The target is a zinc finger DksA/TraR C4-type domain-containing protein from Burkholderiales.

Target sequence: MSATLHPDPGLLATGVVHVDELKARLLARARELMAQDAVLRERLASQQSVTTNTFVAGTEGACATEADDEVIALLRHEQDELRAVQDALTRLAEGTYGACLECDEPIGAMRLSVLPEAALCVGCQGMAEHRAGHQASR

Starting nanobody, numbered sequentially along the chain: QVQLVESGGGLVQAGGSLRLSCAASGSDISDYGIGWYRQAPGKQRDFLAVIFTSGFTNYADSVKGRFTISRDNAKNTAYLQMNSLKVEDTAVYYCAARERGSIPPSYWGQGTQVTVSS

This is the structural model for those sequences.
């Protein structure tokens, strides 16, 4: 251990975090998600137009309804991811990026390399997923 | 409900050093992540450094290697050691306290002026 190099523990004590690269990836991901949101909303509007214009009945109406539900679910997923990306960008601007929101321990360079929008360390993420799985319909 | 008061600002020549203090009252500083920020006239407030409740630190690239954040829980005070000061470091410096789970800091000091002359 070399206390003279870094007397205070920092995020880099667990690995190298290339913040500028991660910020660029987050910005690019936000642009991708906003573009995908526009595509999904246009697809939903087109599907609703076909549904009102269609064929009575039955099977096609049911199929169109299922397609609308799938697009709506995709929109929710993309919006959740966009929020996470935007929150990560806010954490970068506020200087708190890289620390777990639950325990204040480092999230870890490896996890941030794979998932720059991560708000929780692996341990706290696992606990949150366990609770969400247990209370899935909350 | 912590109150924060910055001190240690002033006029300094380029290349010089200053140490800013952030004295906390009303609550233990150890319960908060403590950050330092600065704002030059007409500019947005910039993040400089943070020390988390865990003891880990983070620095903005513009000050990494020149500035060091620390805290002394017994004195209920956080510090920002600023070395190799440049004219562009001229600003009002603020400390702020962040509760766990909060993205923006909840409590801010009133600021201390640092002026770096060439």
């Amino acid at each position: 251990m070399s206390a003279t190099l870094h007397p205070d523990p920092g995020l880099l004590a667990t690995g190298v975090v290339h913040v500028d690269e991660l910020k660029a990836r987050l910005l690019a991901r936000a642009r991708e998600l906003m573009a995908q949101d526009a595509v999904l909303r246009e697809r939903l509007a087109s599907q609703q137009s076909v549904t009102t214009n269609t064929f009575v009945a039955g099977t096609e109406g049911a199929c169109a309804t299922e397609a609308d539900d799938e697009v709506i679910a995709l929109l929710r997923h993309e919006q959740d991811e966009l929020r996470a990306v935007q929150d990560a960008l806010t954490r970068l601007a506020e200087g708190t990026y890289g620390a777990c929101l639950e325990c204040d321990e480092p999230i870890g360079a490896m996890r941030l390399s794979v998932l720059p929008e991560a708000a929780l360390c692996v341990g706290c993420q696992g606990m949150a997923e366990h609770r969400a799985g247990h209370q899935a319909s909350r | 409900q912590v109150q924060l008061v910055e001190s240690g600002g002033g006029l300094v020549q380029a290349g010089g050093s200053l140490r800013l203090s952030c004295a906390a009252s009303g609550s233990d500083i150890s319960d908060y992540g403590i950050g330092w920020y600065r704002q030059a006239p007409g500019k947005q407030r910039d993040f400089l450094a943070v020390i988390f409740t865990s003891g880990f630190t983070n620095y903005a690239d513009s000050v990494k290697g020149r500035f060091t954040i620390s805290r002394d829980n017994a004195k209920n005070t956080a510090y920002l050691q600023m070395n190799s000061l440049k004219v562009e470091d001229t600003a009002v410096y603020y400390c702020a306290a962040r509760e766990r789970g909060s993205i923006p800091p909840s409590y801010w000091g009133q600021g201390t002026q640092v002026t770096v002359s060439s």

Every structure and every effect on binding described here is predicted by computation, not measured.

The first trial makes two changes in the binder's CDR3, R100K and P104I, and the predicted effect is positive. Arg100 only grazes the target loop from Leu101 to Asp104, whereas Lys100 settles against target Asp104. Likewise, Pro104 hardly reaches target Glu94, while Ile104 packs against it. Two glancing contacts become firmer, which may outweigh the loss of a backbone hydrogen bond between binder Thr57 and target Leu11. We cannot divide the credit, and both changes go into the incumbent, our best design so far.

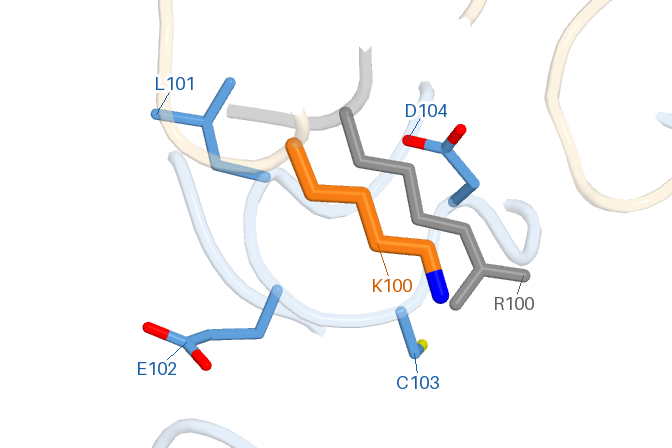
R100K beside target Leu101 to Asp104, with the old side chain in gray, the new one in orange and target residues in blue. In every panel, a dashed line is a polar contact in that particular model; some don't hold up in repeat predictions, and the text doesn't count them.

Next come N58Y in CDR2 and I104V in CDR3. By the model, this variant is less likely to bind than the incumbent. Before the changes, Asn58 brushes target Gly95 and Ile104 rests on target Glu94. Afterward there is no reliable pose to inspect. The tyrosine may be too bulky or the valine too short, and we keep neither.

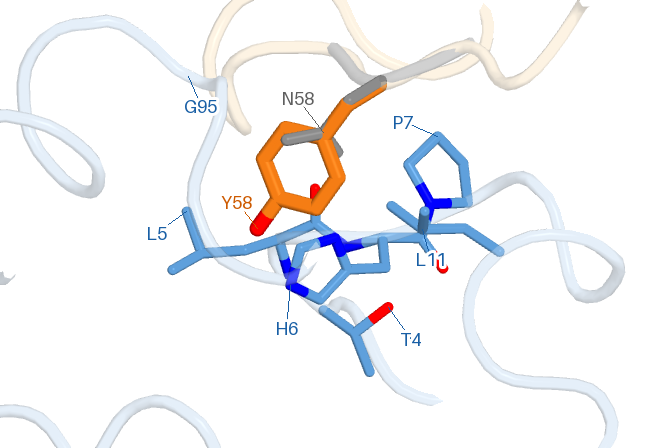
N58Y, laid onto the incumbent's pose, near target Thr4 to Pro7, Leu11 and Gly95.

With T57I in CDR2 and I103L in CDR3, the binder is more likely to bind, by the model. Position 57 has no consistent target contact as either threonine or isoleucine. Ile103 lies against Asp87 and Thr90 on a target helix, and Leu103 keeps both while adding Arg91. Leucine branches farther from the backbone, which may suit the carbon portions of these polar side chains. Binder Phe56 also picks up target Ala99. The pair is carried forward, with neither change tested alone.

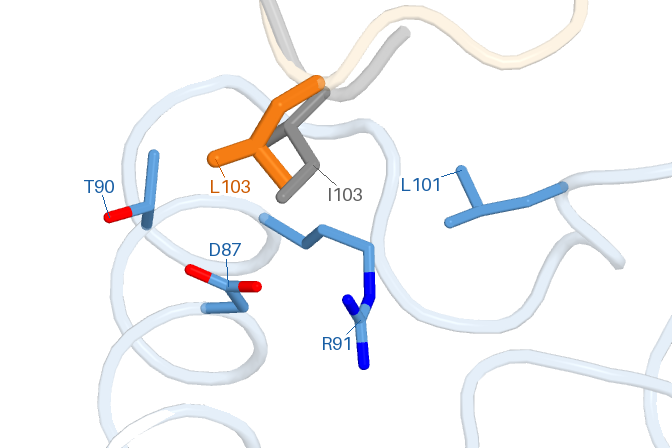
I103L among target Asp87, Thr90, Arg91 and Leu101.

The fourth trial combines F56Y in CDR2 with K100R in CDR3, and the predicted effect is negative. The binder moves to a different pose. Phe56 packs on target Ala99 and Pro106, but Tyr56 ends up on target Arg76. Position 100 leaves target Asp104, and its arginine forms a salt bridge with target Glu81 while sitting near the like charge of target Arg29. Binder Gly101 also loses its backbone hydrogen bond to target Leu101. The new salt bridge apparently fails to repay what is lost, so the incumbent stays.

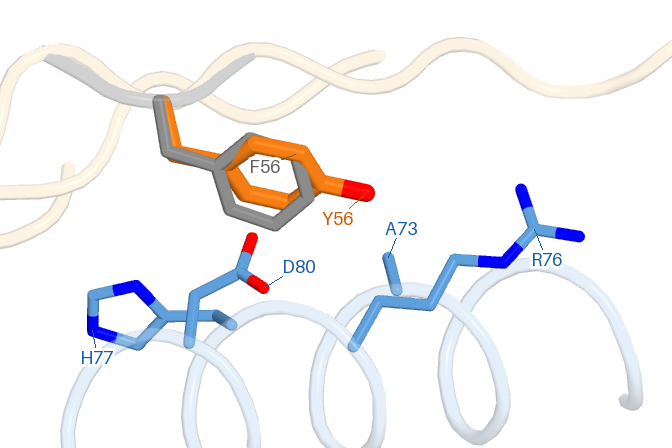
F56Y near target Ala73, Arg76, His77 and Asp80, with the old binder laid onto the new pose.

Now we pair F56I in CDR2 with S102Q in CDR3. The model makes this design much less likely to bind. In the incumbent, Phe56 covers target Ala99 and Pro106, and Ser102 scarcely meets target Leu101. The variant cannot be placed with confidence. Isoleucine may be a poor substitute for the flat ring, though the longer glutamine could also be responsible, and both are dropped.

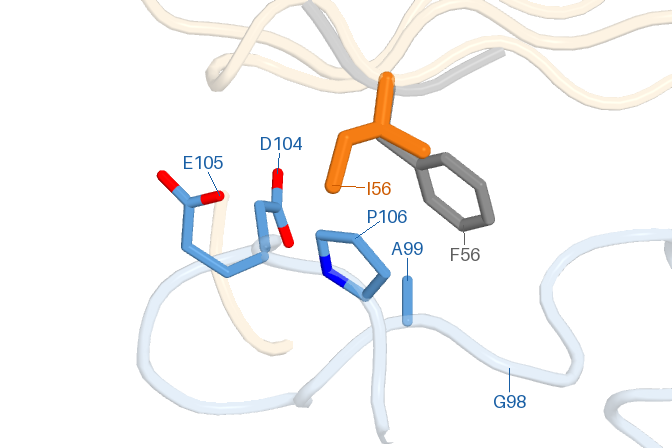
F56I, laid onto the incumbent's pose, near target Gly98, Ala99 and Asp104 to Pro106.

For N58I in CDR2 together with L103R in CDR3, the predicted effect is strongly negative, and no dependable pose emerges. By this stage Asn58 hydrogen-bonds to the backbone of target Gly95, which an isoleucine side chain cannot do. Leu103 packs on target Asp87, Thr90 and Arg91, where an arginine might pair with the aspartate but would also face another positive charge. Either change could account for the decline, and we keep the incumbent.

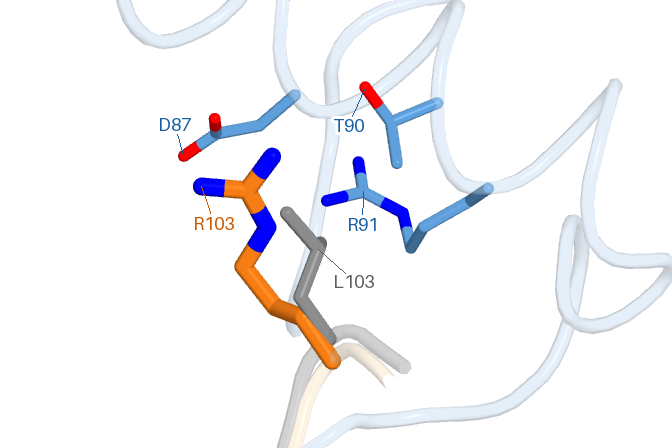
L103R, laid onto the incumbent's pose, beside target Asp87, Thr90 and Arg91.

Trial seven is a single CDR3 change, R98F, and it leaves the binder far less likely to bind, by the model. Arg98 packs on target Thr96 and forms a salt bridge with target Asp104. With phenylalanine, the model finds no convincing pose. A ring can offer packing but no charge, so the likely lesson is that this acidic spot favors a positive partner. Arg98 stays.

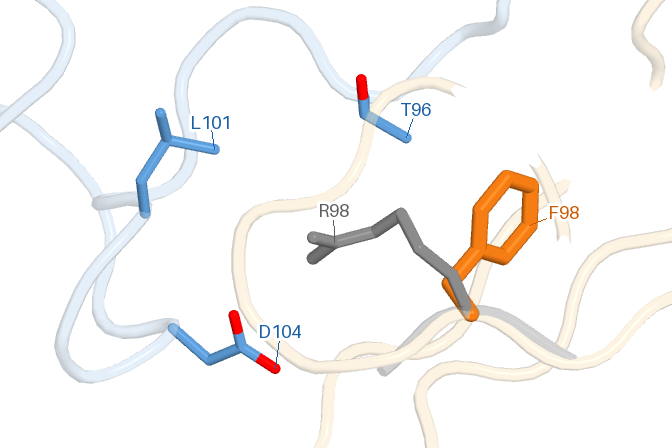
R98F, laid onto the incumbent's pose, near target Thr96, Leu101 and Asp104.

Another lone change in CDR3, I104R, has an essentially neutral predicted effect. Arg104 packs on target Glu94 just as the isoleucine does, and adds a salt bridge to it. Meanwhile, binder Lys100 loses its contact with target Asp104. The gain and loss may cancel, or an exposed salt bridge may simply be worth little in competition with water. The incumbent keeps Ile104.

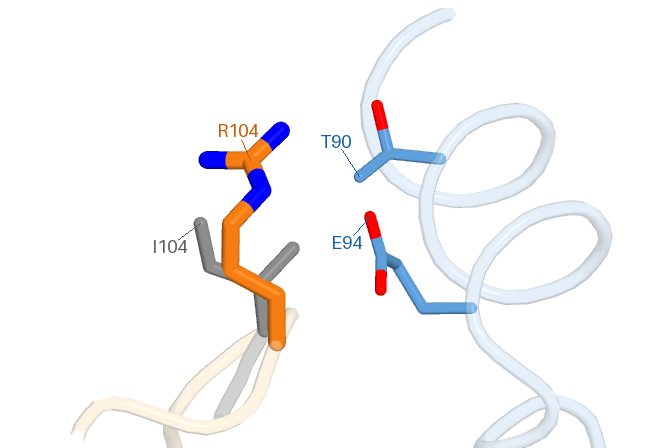
I104R beside target Thr90 and Glu94, with the old binder laid onto the new pose.

Then comes G101F, also in CDR3. Its predicted effect is negative, and large. Binder Gly101 makes a backbone-to-backbone hydrogen bond with target Leu101, while the phenylalanine variant has no trustworthy pose. Glycine allows a close approach and backbone angles that other residues find difficult, and a large ring plausibly takes away one or both. We retain the glycine.

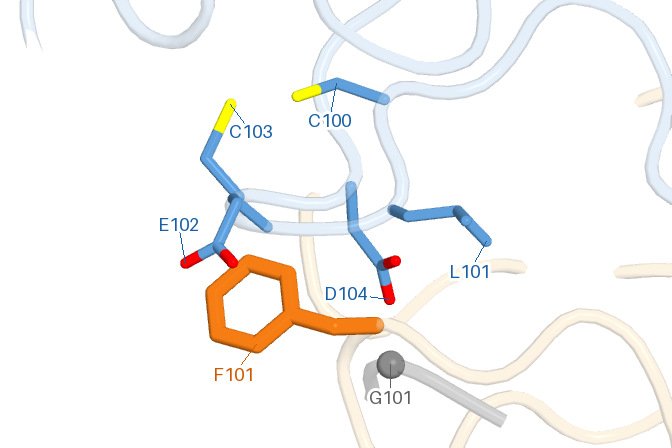
G101F, laid onto the incumbent's pose, against target Cys100 to Asp104.

The tenth trial changes two CDR3 neighbors, I104S and P105K, and the binder is about as likely to bind as before, by the model. Ile104 packs on target Glu94 and Pro105 just skims it, but neither replacement holds a stable target contact. The pose shifts, and binder Phe56 lets go of target Ala99. The contacts do not explain why these losses cost so little, though the result suggests that packing at binder position 104 is dispensable. Neither change is adopted.

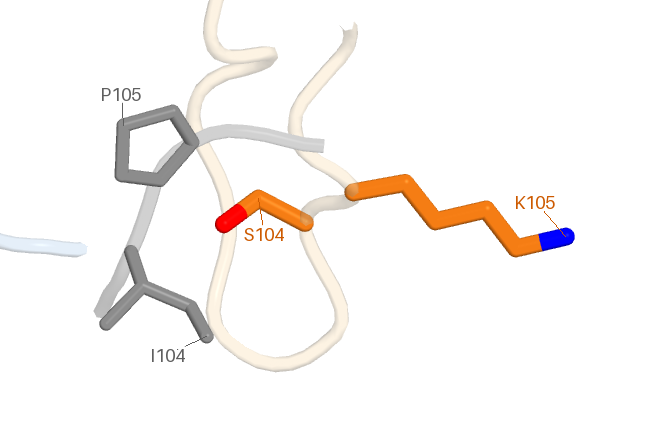
I104S and P105K, with the old binder laid onto the new pose and no target residue near enough to draw.

When S54Y in CDR2 joins G101W in CDR3, the predicted effect is sharply negative. Ser54 hydrogen-bonds to the backbone of target Asp104 and nestles against that residue and target Glu105, while Gly101 bonds to the backbone of target Leu101. Both small residues give way to large rings, and no credible pose remains. Because phenylalanine at binder position 101 is damaging alone, tryptophan could explain this result without any help from Tyr54. We discard both.

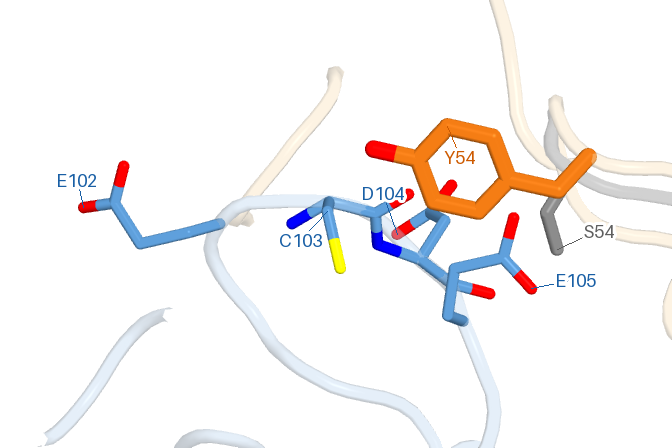
S54Y, laid onto the incumbent's pose, beside target Glu102 to Glu105.

Trial twelve makes one change in CDR2, F52L. By the model, the binder is now much more likely to bind. Phe52 packs on target Thr96, Ala99 and Asp104, and Leu52 keeps only Thr96 and Asp104. Around it, the binder's framework residue Tyr37 moves its hydrogen bond from the backbone of target Glu94 to the side chain. Binder Asn58 gains packing on target Gly95, and binder Phe56 gives up target Pro106. One reading is that the smaller side chain lets the surrounding surface seat better. This design becomes the incumbent.

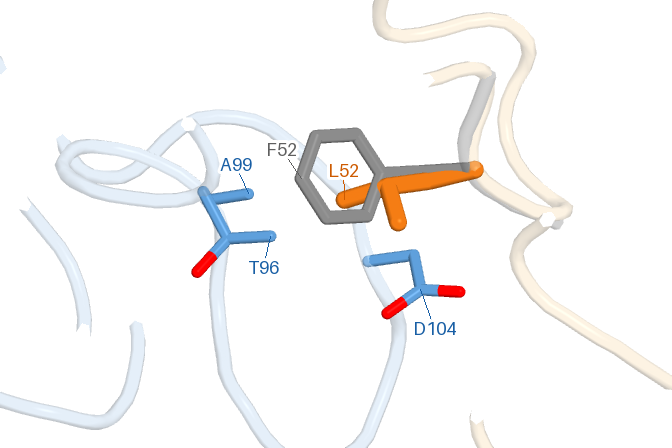
F52L among target Thr96, Ala99 and Asp104, with the old binder laid onto the new pose.

Back in CDR3, L103Y and I104V together make the binder far less likely to bind, by the model. Tyr103 preserves the leucine's packing on target Asp87 and Arg91 and even adds a hydrogen bond to Asp87. Val104 only grazes target Glu94, where isoleucine packs. These contacts do not explain so large a drop, especially since the earlier Ser104 variant loses that packing at little cost. The ring may fit awkwardly, but neither change is isolated, and neither is kept.

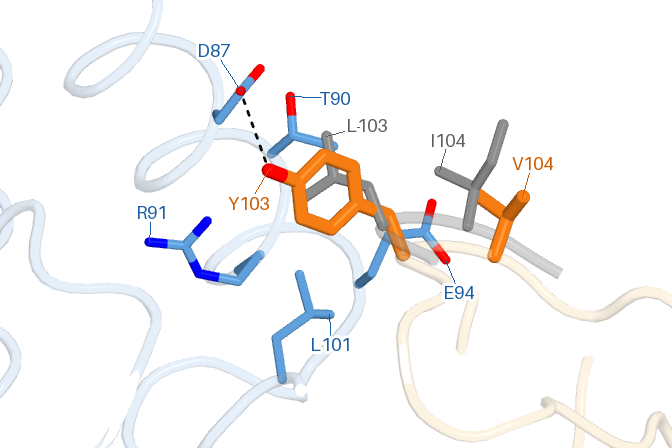
L103Y and I104V near target Asp87, Thr90, Arg91, Glu94 and Leu101.

With S102V alone in CDR3, the predicted effect is negligible. Serine and valine both make only a glancing contact with target Leu101, so the added hydrophobic surface seems to have little to pack against. Ser102 remains.

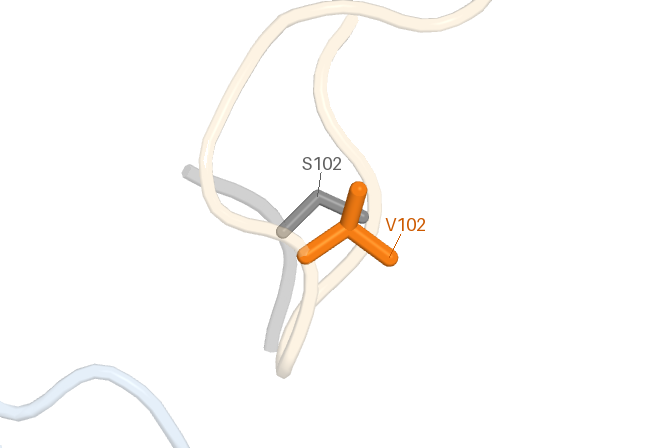
S102V, with no target residue close enough to be drawn.

In CDR2, F56L and I57W leave the design roughly as likely to bind as the incumbent, by the model. Phe56 lies on target Leu11, Gly98 and Ala99; in a shifted pose, Leu56 meets target Leu11, Leu12, Glu105 and Pro106. Ile57 just brushes target Asp8, whereas Trp57 packs on target His6 and Gly10. Binder Tyr37 and Lys100 gain packing on target Glu94 and Glu102, respectively. However, binder Ser54 loses target Glu105, and binder Asn58 trades its packing on target Gly95 for Leu12. This looks like an exchange between comparable fits, and the incumbent stands.

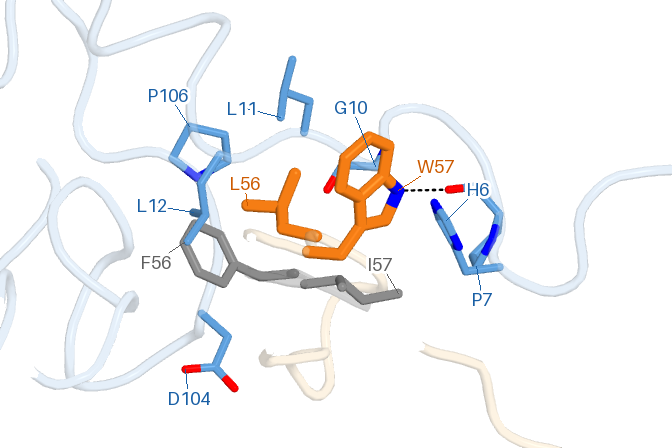
F56L and I57W near target His6, Pro7, Gly10, Leu11, Leu12, Asp104 and Pro106.

The best design overall is therefore the one from trial twelve, carrying F52L, T57I, R100K, I103L and P104I. By the model, it is far more likely to bind than the starting nanobody, and its interface is predicted with confidence.

Final sequence: QVQLVESGGGLVQAGGSLRLSCAASGSDISDYGIGWYRQAPGKQRDFLAVILTSGFINYADSVKGRFTISRDNAKNTAYLQMNSLKVEDTAVYYCAAREKGSLIPSYWGQGTQVTVSS

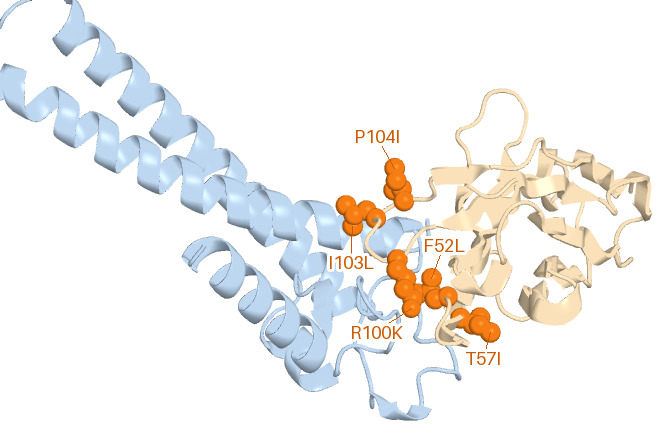
The whole final complex, with the target in pale blue, the binder in pale orange and the side chains that differ from the start as orange spheres.

So what does this target want? The predictions favor a binder that gathers around target Asp104, with hydrogen bonds from Thr53 and Ser54 and packing from Leu52 and Lys100. The clearest single gain comes from leucine in place of phenylalanine at binder position 52. They also favor glycine at binder position 101, for the backbone bond to target Leu101, and arginine at 98, although its salt bridge is not among the final model's steady contacts.

Around target Glu94 and Gly95, the favored design uses Tyr37 and Asn58 for hydrogen bonds and framework Phe47 for packing. It sets hydrophobic Phe56 against target Leu11, Gly98 and Ala99, and Leu103 against target Asp87 and Arg91. Binder position 104 accepts isoleucine or arginine at target Glu94, and position 102 accepts serine or valine.

The predictions argue most directly against aromatic rings at binder positions 98 and 101. More tentatively, because the changes come in pairs, they discourage replacing Asn58, putting tyrosine or isoleucine at 56, putting arginine or tyrosine at 103, or using valine at 104. Here, an extra hydrogen bond or salt bridge does not by itself mean better predicted binding.